Researcher: The target is a KRAB domain-containing protein from Amniota: MEVLSFEDVAVYFTEWEGSLLDPSQKALYRDVMLDNYENIASLEFLIPKPDLVAQLEQGKEPWVSVNWPRTNERVS
The starting nanobody, numbered sequentially along its chain, is: QVQLQESGGGLVQAGGSLRLSCAASGHTSSLNIMGWFRQAPGKEREFVGAINLDNDIISYADSVKDRFTISRDNAKNTVYLEMNNLKPEDTAVYYCAALDLLSYLRSGRRREAYWGQGTQVTVSS

Structure prediction before any mutation:
Amino acid sequence: MEVLSFEDVAVYFTEWEGSLLDPSQKALYRDVMLDNYENIASLEFLIPKPDLVAQLEQGKEPWVSVNWPRTNERVS
Amino acid sequence: QVQLQESGGGLVQAGGSLRLSCAASGHTSSLNIMGWFRQAPGKEREFVGAINLDNDIISYADSVKDRFTISRDNAKNTVYLEMNNLKPEDTAVYYCAALDLLSYLRSGRRREAYWGQGTQVTVSS
Repeated sequence: MEVLSFEDVAVYFTEWEGSLLDPSQKALYRDVMLDNYENIASLEFLIPKPDLVAQLEQGKEPWVSVNWPRTNERVS
Repeated sequence: QVQLQESGGGLVQAGGSLRLSCAASGHTSSLNIMGWFRQAPGKEREFVGAINLDNDIISYADSVKDRFTISRDNAKNTVYLEMNNLKPEDTAVYYCAALDLLSYLRSGRRREAYWGQGTQVTVSS
């Protein structure tokens, strides 16, 4: 059995990435992240609502700092 | 499927200029963002700049802001990186990347994107 967590499906944008998105693309981002959270929450694994999801529900732009490490991410 | 082909790399003296091109082919109508990354020997791949193909908003890394310019042709299949006042620290393999935004978001941690093979830029002193 796989243990699925929100962090497996979460995508975080830096300020420069977020600045590229137009309003419809920001809406798409919100919709996908909220859908990911709802799917995981429905599996009866009790998880607190992630800060990312809470901010997106409030219409905020939760860009991460430029100091976030980006090592070890592979592109297939 | 999308294929990306970089061109225009080479050897240039410090202070010089070079223009890279990235031609996209295949199912390019789904692409939302194209951009440039670079990787110097012994370093991680780093962001250089990108353009949103739907509205032409452009973003640059601070290290190249004011020296590099991104543009594209009217067909929206080719993106350019115009590099001016080149420095030896700009020496790297430059990669073109492209995103279908929905697919990228659905890939989660995998951060799936299309990548070119890279083109070498060498800046001599």
All structures here are modelled, and binding effects are predicted from those models rather than measured.

The first mutant is Ile51→Leu/Asn52→Ile in CDR2. Ile51 grazes target Leu20, while Asn52 hydrogen-bonds to the Leu20 backbone and Gln25. Would one expect it to bind less well than the starting design?

Modeller: Yes, weaker binding is expected. The mutant has no reliable placement on the target. Isoleucine's side chain cannot make Asn52's hydrogen bonds, a plausible cause, though the replacements are not separated.

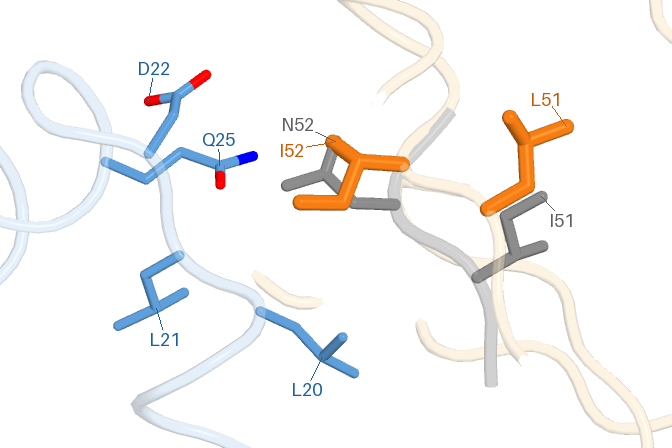
Asn52→Ile/Ile51→Leu near target Leu20 and Gln25, with old side chains gray, new ones orange and target residues blue. Throughout, dashed lines are the polar contacts of just the one model drawn; a bond that most other predictions lack is treated as absent in the text.

Researcher: Next is Ile57→Arg/Leu99→Tyr/Ala113→Pro. Ile57 rests on target Leu20, and the two CDR3 residues have no consistent contact. Does this weaken predicted binding?

Modeller: No, it strengthens it greatly, and this becomes the current lead. Arg57 touches target Leu20 and Asp22 and hydrogen-bonds to the Leu21 backbone. Tyr99 hydrogen-bonds to Glu17 and joins Pro113 against Trp68. Recruiting two idle positions probably helps, but the credit belongs to the set.

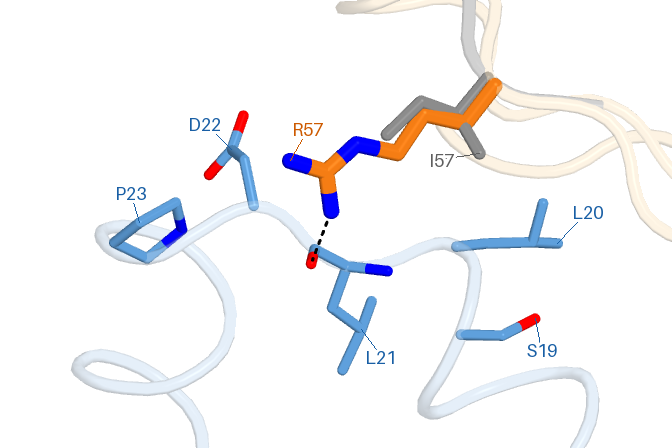
Ile57→Arg beside target Leu20, Leu21 and Asp22.

Researcher: Arg109 in CDR3 forms a salt bridge with target Asp8. Following Arg109→Ile, how does predicted binding compare with the current lead?

Modeller: It is comparable, so the lead stays. Ile109 lies against target Glu73, while binder Arg110 gains a salt bridge to Glu17 and a hydrogen bond to the Tyr12 backbone. These may offset the lost bridge.

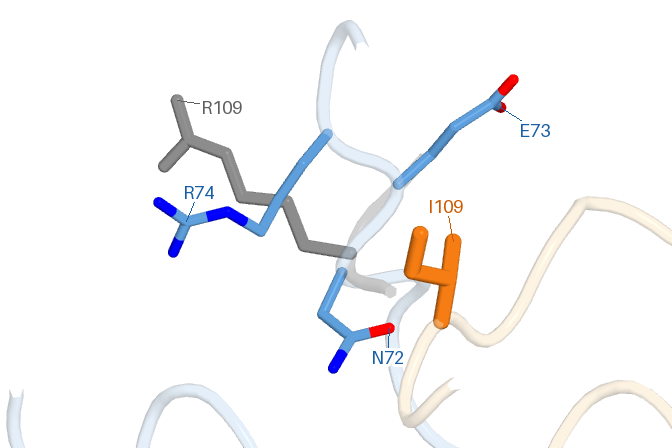
Arg109→Ile near target Asn72 and Glu73, with the old binder laid onto the new pose.

Researcher: Asn55 in CDR2 hydrogen-bonds to the backbone of target Leu20. Is Asn55→Ser predicted to be deleterious?

Modeller: Yes, deleterious. Ser55 touches target Asp22 instead, and the pose shifts. Serine is polar too, but probably too short to make the same bond.

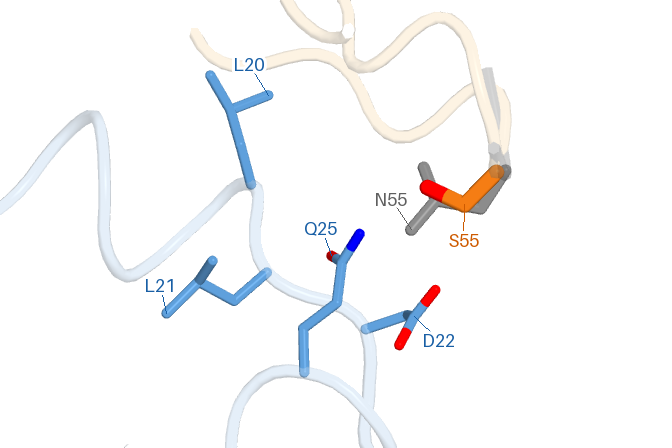
Asn55→Ser near target Leu20 and Asp22.

Researcher: Ile51→Tyr/Asn55→Leu changes that same hydrogen-bonding asparagine and a neighbour with no lasting contact. Is this a worse binder than the current lead in the models?

Modeller: Yes, it is worse. Tyr51 finds no partner, and Leu55 rests on target Asp22 without the backbone bond. Leucine has roughly asparagine's size but lacks its amide, which suggests that polarity matters too, although Tyr51 may contribute.

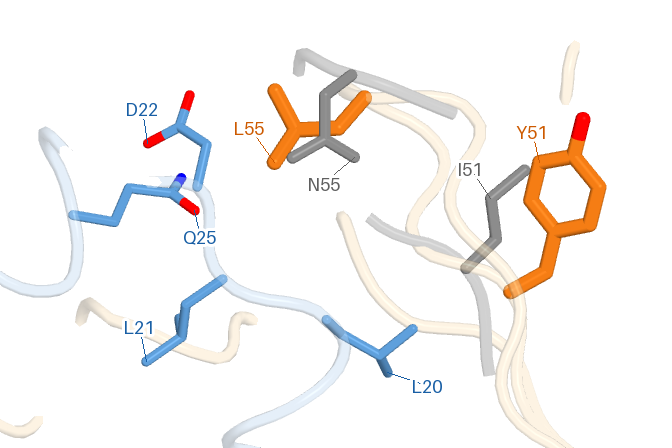
Asn55→Leu/Ile51→Tyr near target Leu20 and Asp22.

Researcher: Now Leu101→Ile/Leu102→Asn/Leu105→Ile in CDR3. Leu101 touches target Phe13, Leu21, Gln25 and Leu28; Leu102 touches Leu28; and Leu105 touches Val11, Phe13, Leu28, Tyr29 and Val32. How should this rank against the current lead?

Modeller: Level in predicted binding, so it is not kept. Ile101 retains target Phe13 and Leu21, Asn102 retains Leu28, and Ile105 loses only Val11. The hydrophobic patch stays largely covered, though opposing effects could be cancelling.

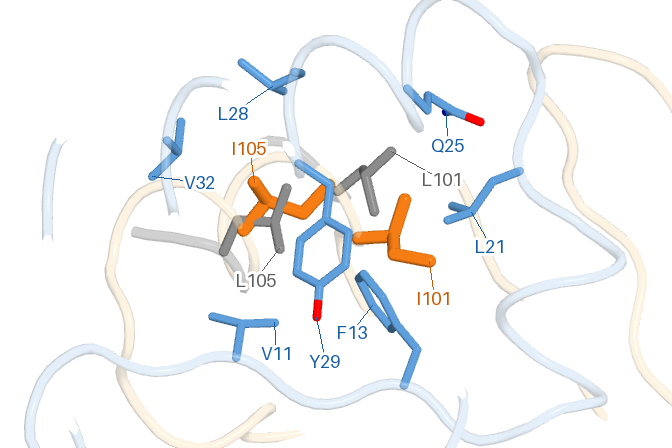
Leu105→Ile and Leu101→Ile among target Phe13, Leu21, Leu28, Tyr29 and Val32.

Researcher: In Ile33→Leu/Leu102→Ala, the CDR1 isoleucine sits on target Leu20 and the CDR3 leucine on Leu28. Would one anticipate weaker binding?

Modeller: Yes, weaker binding is anticipated. Both new residues only brush the target, the pose moves, and binder Asn55 loses its backbone bond. Looser packing at either position could be responsible.

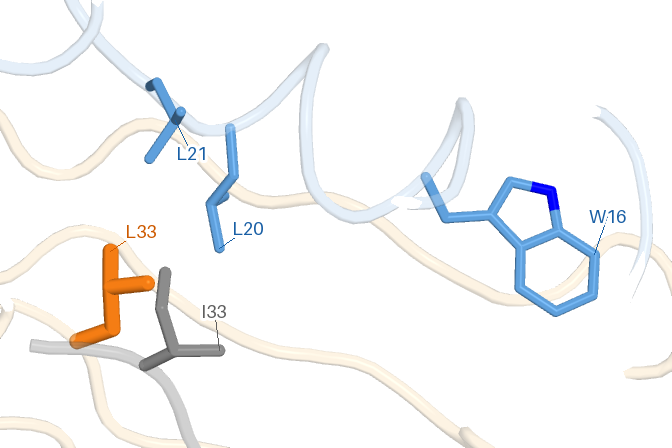
Ile33→Leu near target Trp16, Leu20 and Leu21.

Researcher: Take Leu105→Ile alone, where the leucine meets target Val11, Phe13, Leu28, Tyr29 and Val32. Does it weaken modelled binding?

Modeller: No, it strengthens it, and this is now the current lead. Ile105 keeps that patch except Val11, while binder Arg110 engages the Tyr12 backbone and Glu17. Isoleucine branches closer to the backbone, which may seat the loop better. Its benefit was apparently masked in the earlier triple mutant.

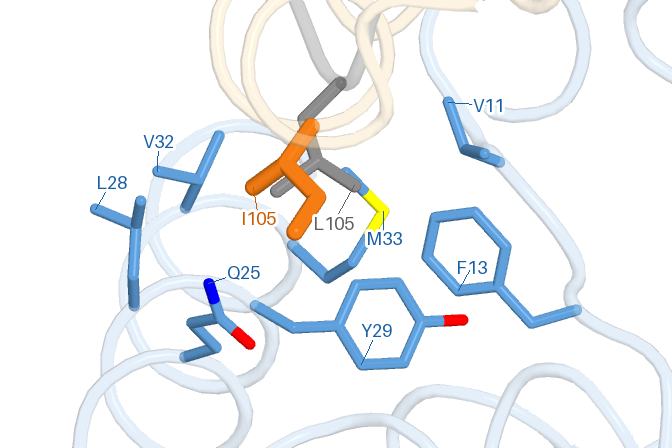
Leu105→Ile against target Phe13, Leu28, Tyr29 and Val32.

Researcher: Next comes Ile58→Thr/Ile105→Leu/Pro113→Trp. Ile58 skims target Leu20, Ile105 covers the patch around Phe13, and Pro113 lies on Trp68. How does predicted binding compare with the current lead?

Modeller: It is worse. Thr58 remains peripheral, Leu105 regains target Val11 but loses Phe13 and Val32, and Trp113 meets Trp16 instead of Trp68. Binder Tyr99 also leaves Trp68. Undoing the favorable isoleucine probably costs something, and the bulky tryptophan may add to that.

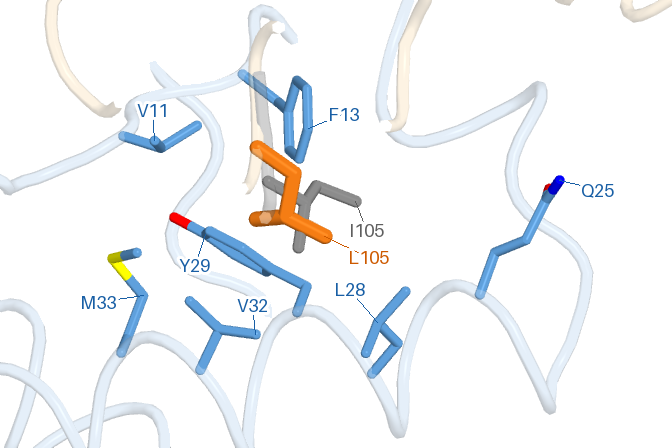
Ile105→Leu near target Val11, Phe13, Leu28, Tyr29 and Val32.

Researcher: Consider Arg57→Phe/Ser59→Ala/Leu102→Ile. Arg57 contacts target Leu20 and Asp22, Ser59 contacts Leu20, and Leu102 now contacts Gln25. Is the combination deleterious in the predictions?

Modeller: Yes, although all three keep their partners. Phe57 adds target Leu21, Ala59 adds Trp16, and Ile102 adds Leu28. The contacts do not explain the decline, though removing a positive charge beside Asp22 might.

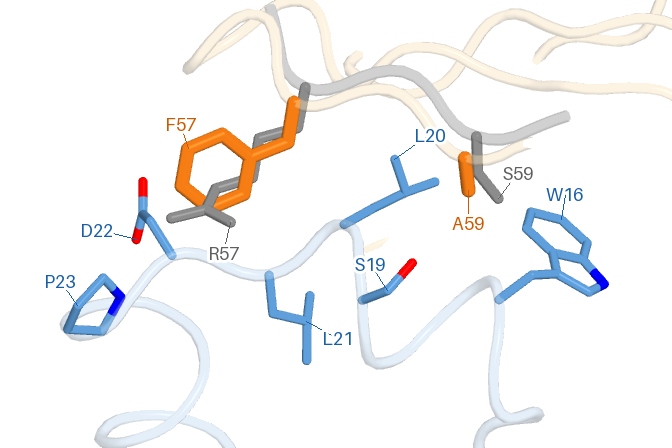
Arg57→Phe/Ser59→Ala near target Trp16, Leu20, Leu21 and Asp22.

Researcher: Leu102→Tyr/Pro113→Leu changes residues lying against target Gln25 and Trp68, respectively. Is this predicted to be a worse binder than the current lead?

Modeller: No, it is about the same, and the lead stands. Tyr102 hydrogen-bonds to target Gln25 and reaches Leu28, while Leu113 keeps Trp68. However, the pose shifts and binder Arg110 loses its links to Tyr12 and Glu17, so gains and losses may balance.

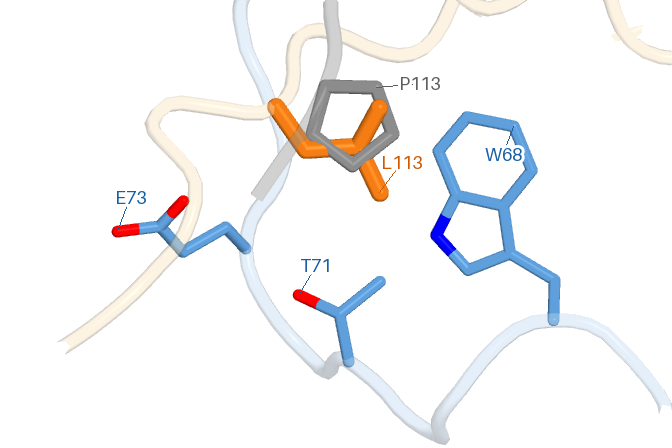
Pro113→Leu beside target Trp68.

Researcher: Binder Tyr99 hydrogen-bonds to target Glu17 and leans on Trp68. Where should Tyr99→Trp rank?

Modeller: Below the current lead in predicted binding. Trp99 contacts target Trp16 and gives up both earlier partners. Tyrosine seems to suit this spot because its ring can meet Trp68 while its hydroxyl reaches Glu17, a geometry the larger indole does not reproduce.

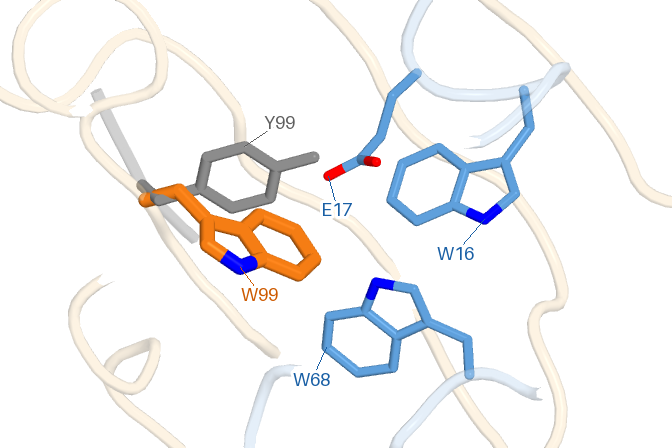
Tyr99→Trp among target Trp16, Glu17 and Trp68.

Researcher: Now Leu101→Ile/Arg109→Ile. Leu101 touches target Phe13 and Leu21, and Arg109 by now only skirts Asp8, Val11 and Asn72. Would one expect poorer binding than the current lead?

Modeller: No, one would expect better binding, and it becomes the current lead. Ile101 adds target Glu17 to its contacts, Ile109 rests on Glu73, and binder Arg111 forms a salt bridge with Glu73. Arg109 had little left to lose. Its replacement was neutral in an earlier background, so the gain could come from Ile101 or from the combination.

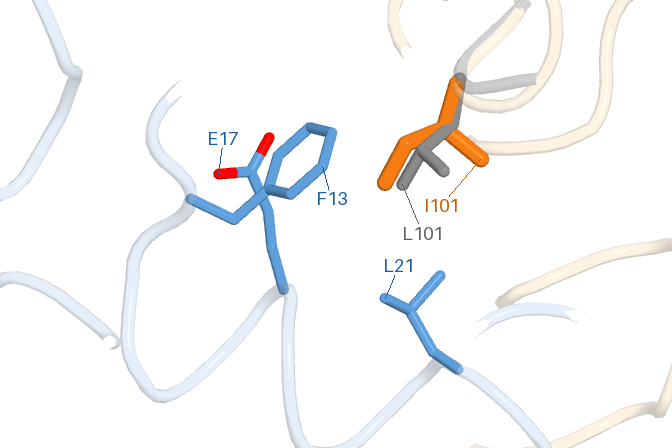
Leu101→Ile beside target Phe13, Glu17 and Leu21.

Researcher: In Asp54→Tyr/Ile109→Thr, the aspartate hydrogen-bonds to target Gln25 and the isoleucine contacts Glu73. Does this weaken predicted binding?

Modeller: Yes, severely. Neither new residue holds a stable contact, and binder Gly108 and Arg110 lose their backbone hydrogen bonds to target Asn72. Both CDR2 and CDR3 appear to lose anchoring, so neither replacement can be blamed alone.

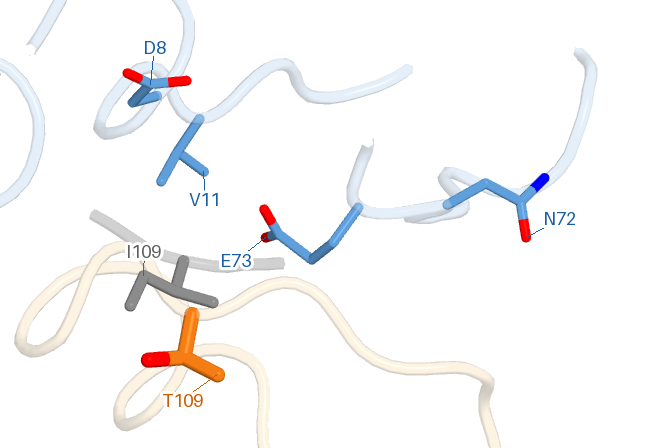
Ile109→Thr near target Asn72 and Glu73.

Researcher: Arg57→Ile/Arg106→Met removes the arginine on target Leu20 and Asp22 and another that lightly touches Leu28 and Val32. How does it compare with the current lead?

Modeller: It is predicted to bind far worse. Ile57 keeps the same neighbours and Met106 settles onto Leu28 and Val32, but binder Tyr99 loses target Trp68 and binder Glu112 loses Thr71. Those changes hardly explain so large a drop. Removing two positive charges facing an acidic target may matter.

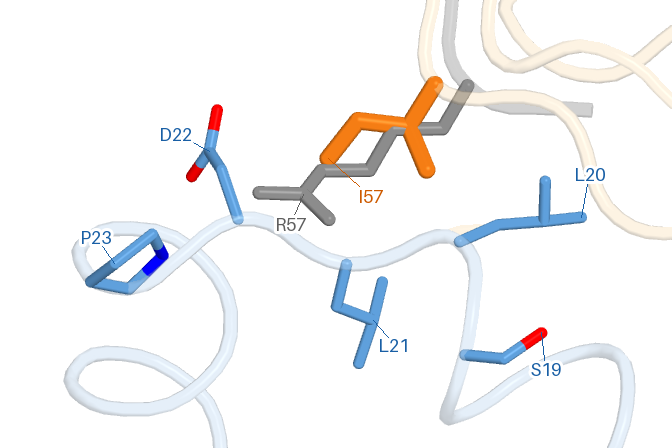
Arg57→Ile beside target Leu20 and Asp22.

Researcher: The backbone of binder Gly108 hydrogen-bonds to target Asn72. Is Gly108→Ser expected to be deleterious?

Modeller: Yes, deleterious. Ser108 keeps that bond, touches target Val9 and hydrogen-bonds to its backbone, while binder Glu112 loses Thr71. The added contacts leave the result unexplained, but the loop may need a conformation that glycine adopts more easily.

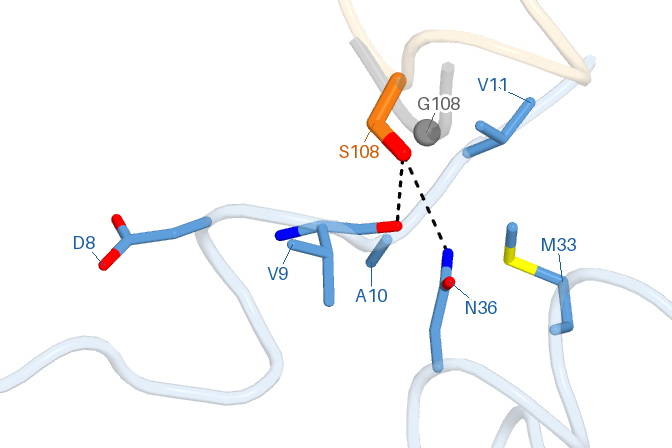
Gly108→Ser near target Asp8, Val9 and Ala10.

Researcher: Take Asn55→Asp/Arg106→Ile. Asn55 now hydrogen-bonds to target Asp22, Gln25 and the Leu20 backbone, while Arg106 grazes Leu28 and Val32. Is this a worse binder in the models?

Modeller: Yes, much worse. Asp55 loses those bonds and puts a negative charge close to target Asp22, and Ile106 makes no dependable contact. Repulsion and the missing amide donor are likely causes, though losing Arg106 may also count.

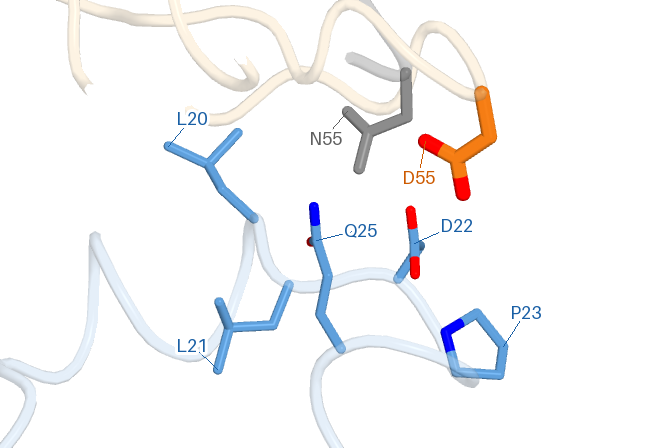
Asn55→Asp near target Leu20, Asp22 and Gln25.

Researcher: Binder Arg110 forms a salt bridge with target Glu17, hydrogen-bonds to the Tyr12 backbone, lies on Pro69 and binds Asn72 through its own backbone. How should Arg110→Lys rank against the current lead?

Modeller: Far below it in predicted binding. Lys110 merely brushes target Trp68, and binder Gly108 and Ile109 lose Asn72 and Glu73. The charge is unchanged, so arginine's longer reach and flat guanidinium, which can bond in several directions, probably hold this stretch in place.

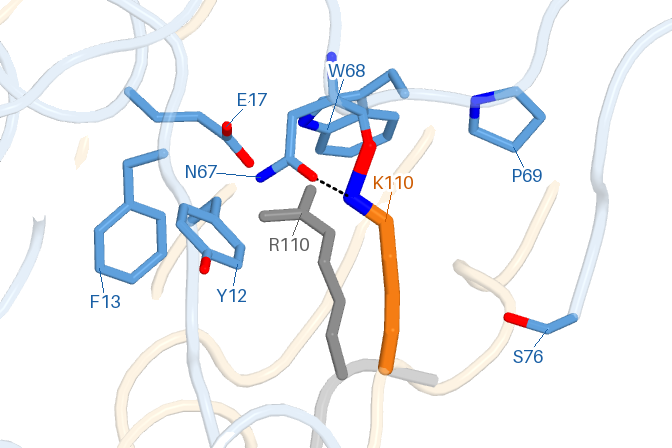
Arg110→Lys near target Tyr12, Glu17, Trp68 and Pro69.

Researcher: Which design is best overall?

Modeller: The one carrying Ile57→Arg/Leu99→Tyr/Leu101→Ile/Leu105→Ile/Arg109→Ile/Ala113→Pro. It is predicted to bind far better than the start, with a confidently modelled interface.
Its sequence is: QVQLQESGGGLVQAGGSLRLSCAASGHTSSLNIMGWFRQAPGKEREFVGAINLDNDRISYADSVKDRFTISRDNAKNTVYLEMNNLKPEDTAVYYCAAYDILSYIRSGIRREPYWGQGTQVTVSS

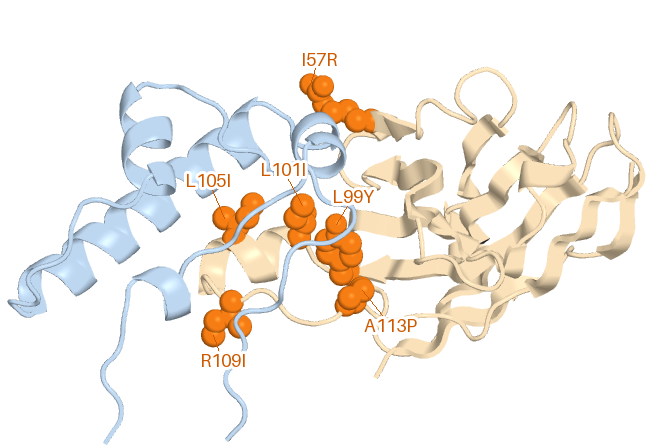
The final complex, with the target pale blue, the binder pale orange and side chains that differ from the start as orange spheres.

Researcher: What does this target want from a binder?

Modeller: The predictions favor a polar CDR2, with Asn52, Asp54 and Asn55 hydrogen-bonding around target Leu20, Asp22 and Gln25, and Arg57 beside Asp22. Framework Phe37 and Phe47 cover target Trp16.

In CDR3 they favor branched hydrophobic residues, Ile101 and especially Ile105, on the patch formed by target Phe13, Leu21, Leu28, Tyr29 and Val32. Binder Tyr99 links target Glu17 with Trp68, which Pro113 also touches. Binder Gly108, Ile109 and Arg110 hold the target loop around Asn72 and Glu73, with arginine strongly preferred to lysine at 110. Positions 102 and 113 tolerate some variation.

The predictions disfavor losing the amide at binder position 55, placing an acid near target Asp22, and enlarging binder Tyr99 or Gly108. Mutants that exchange binder Arg57 or Arg106 for hydrophobic residues also fare poorly, though always alongside other replacements. Extra contacts alone do not ensure better predicted binding.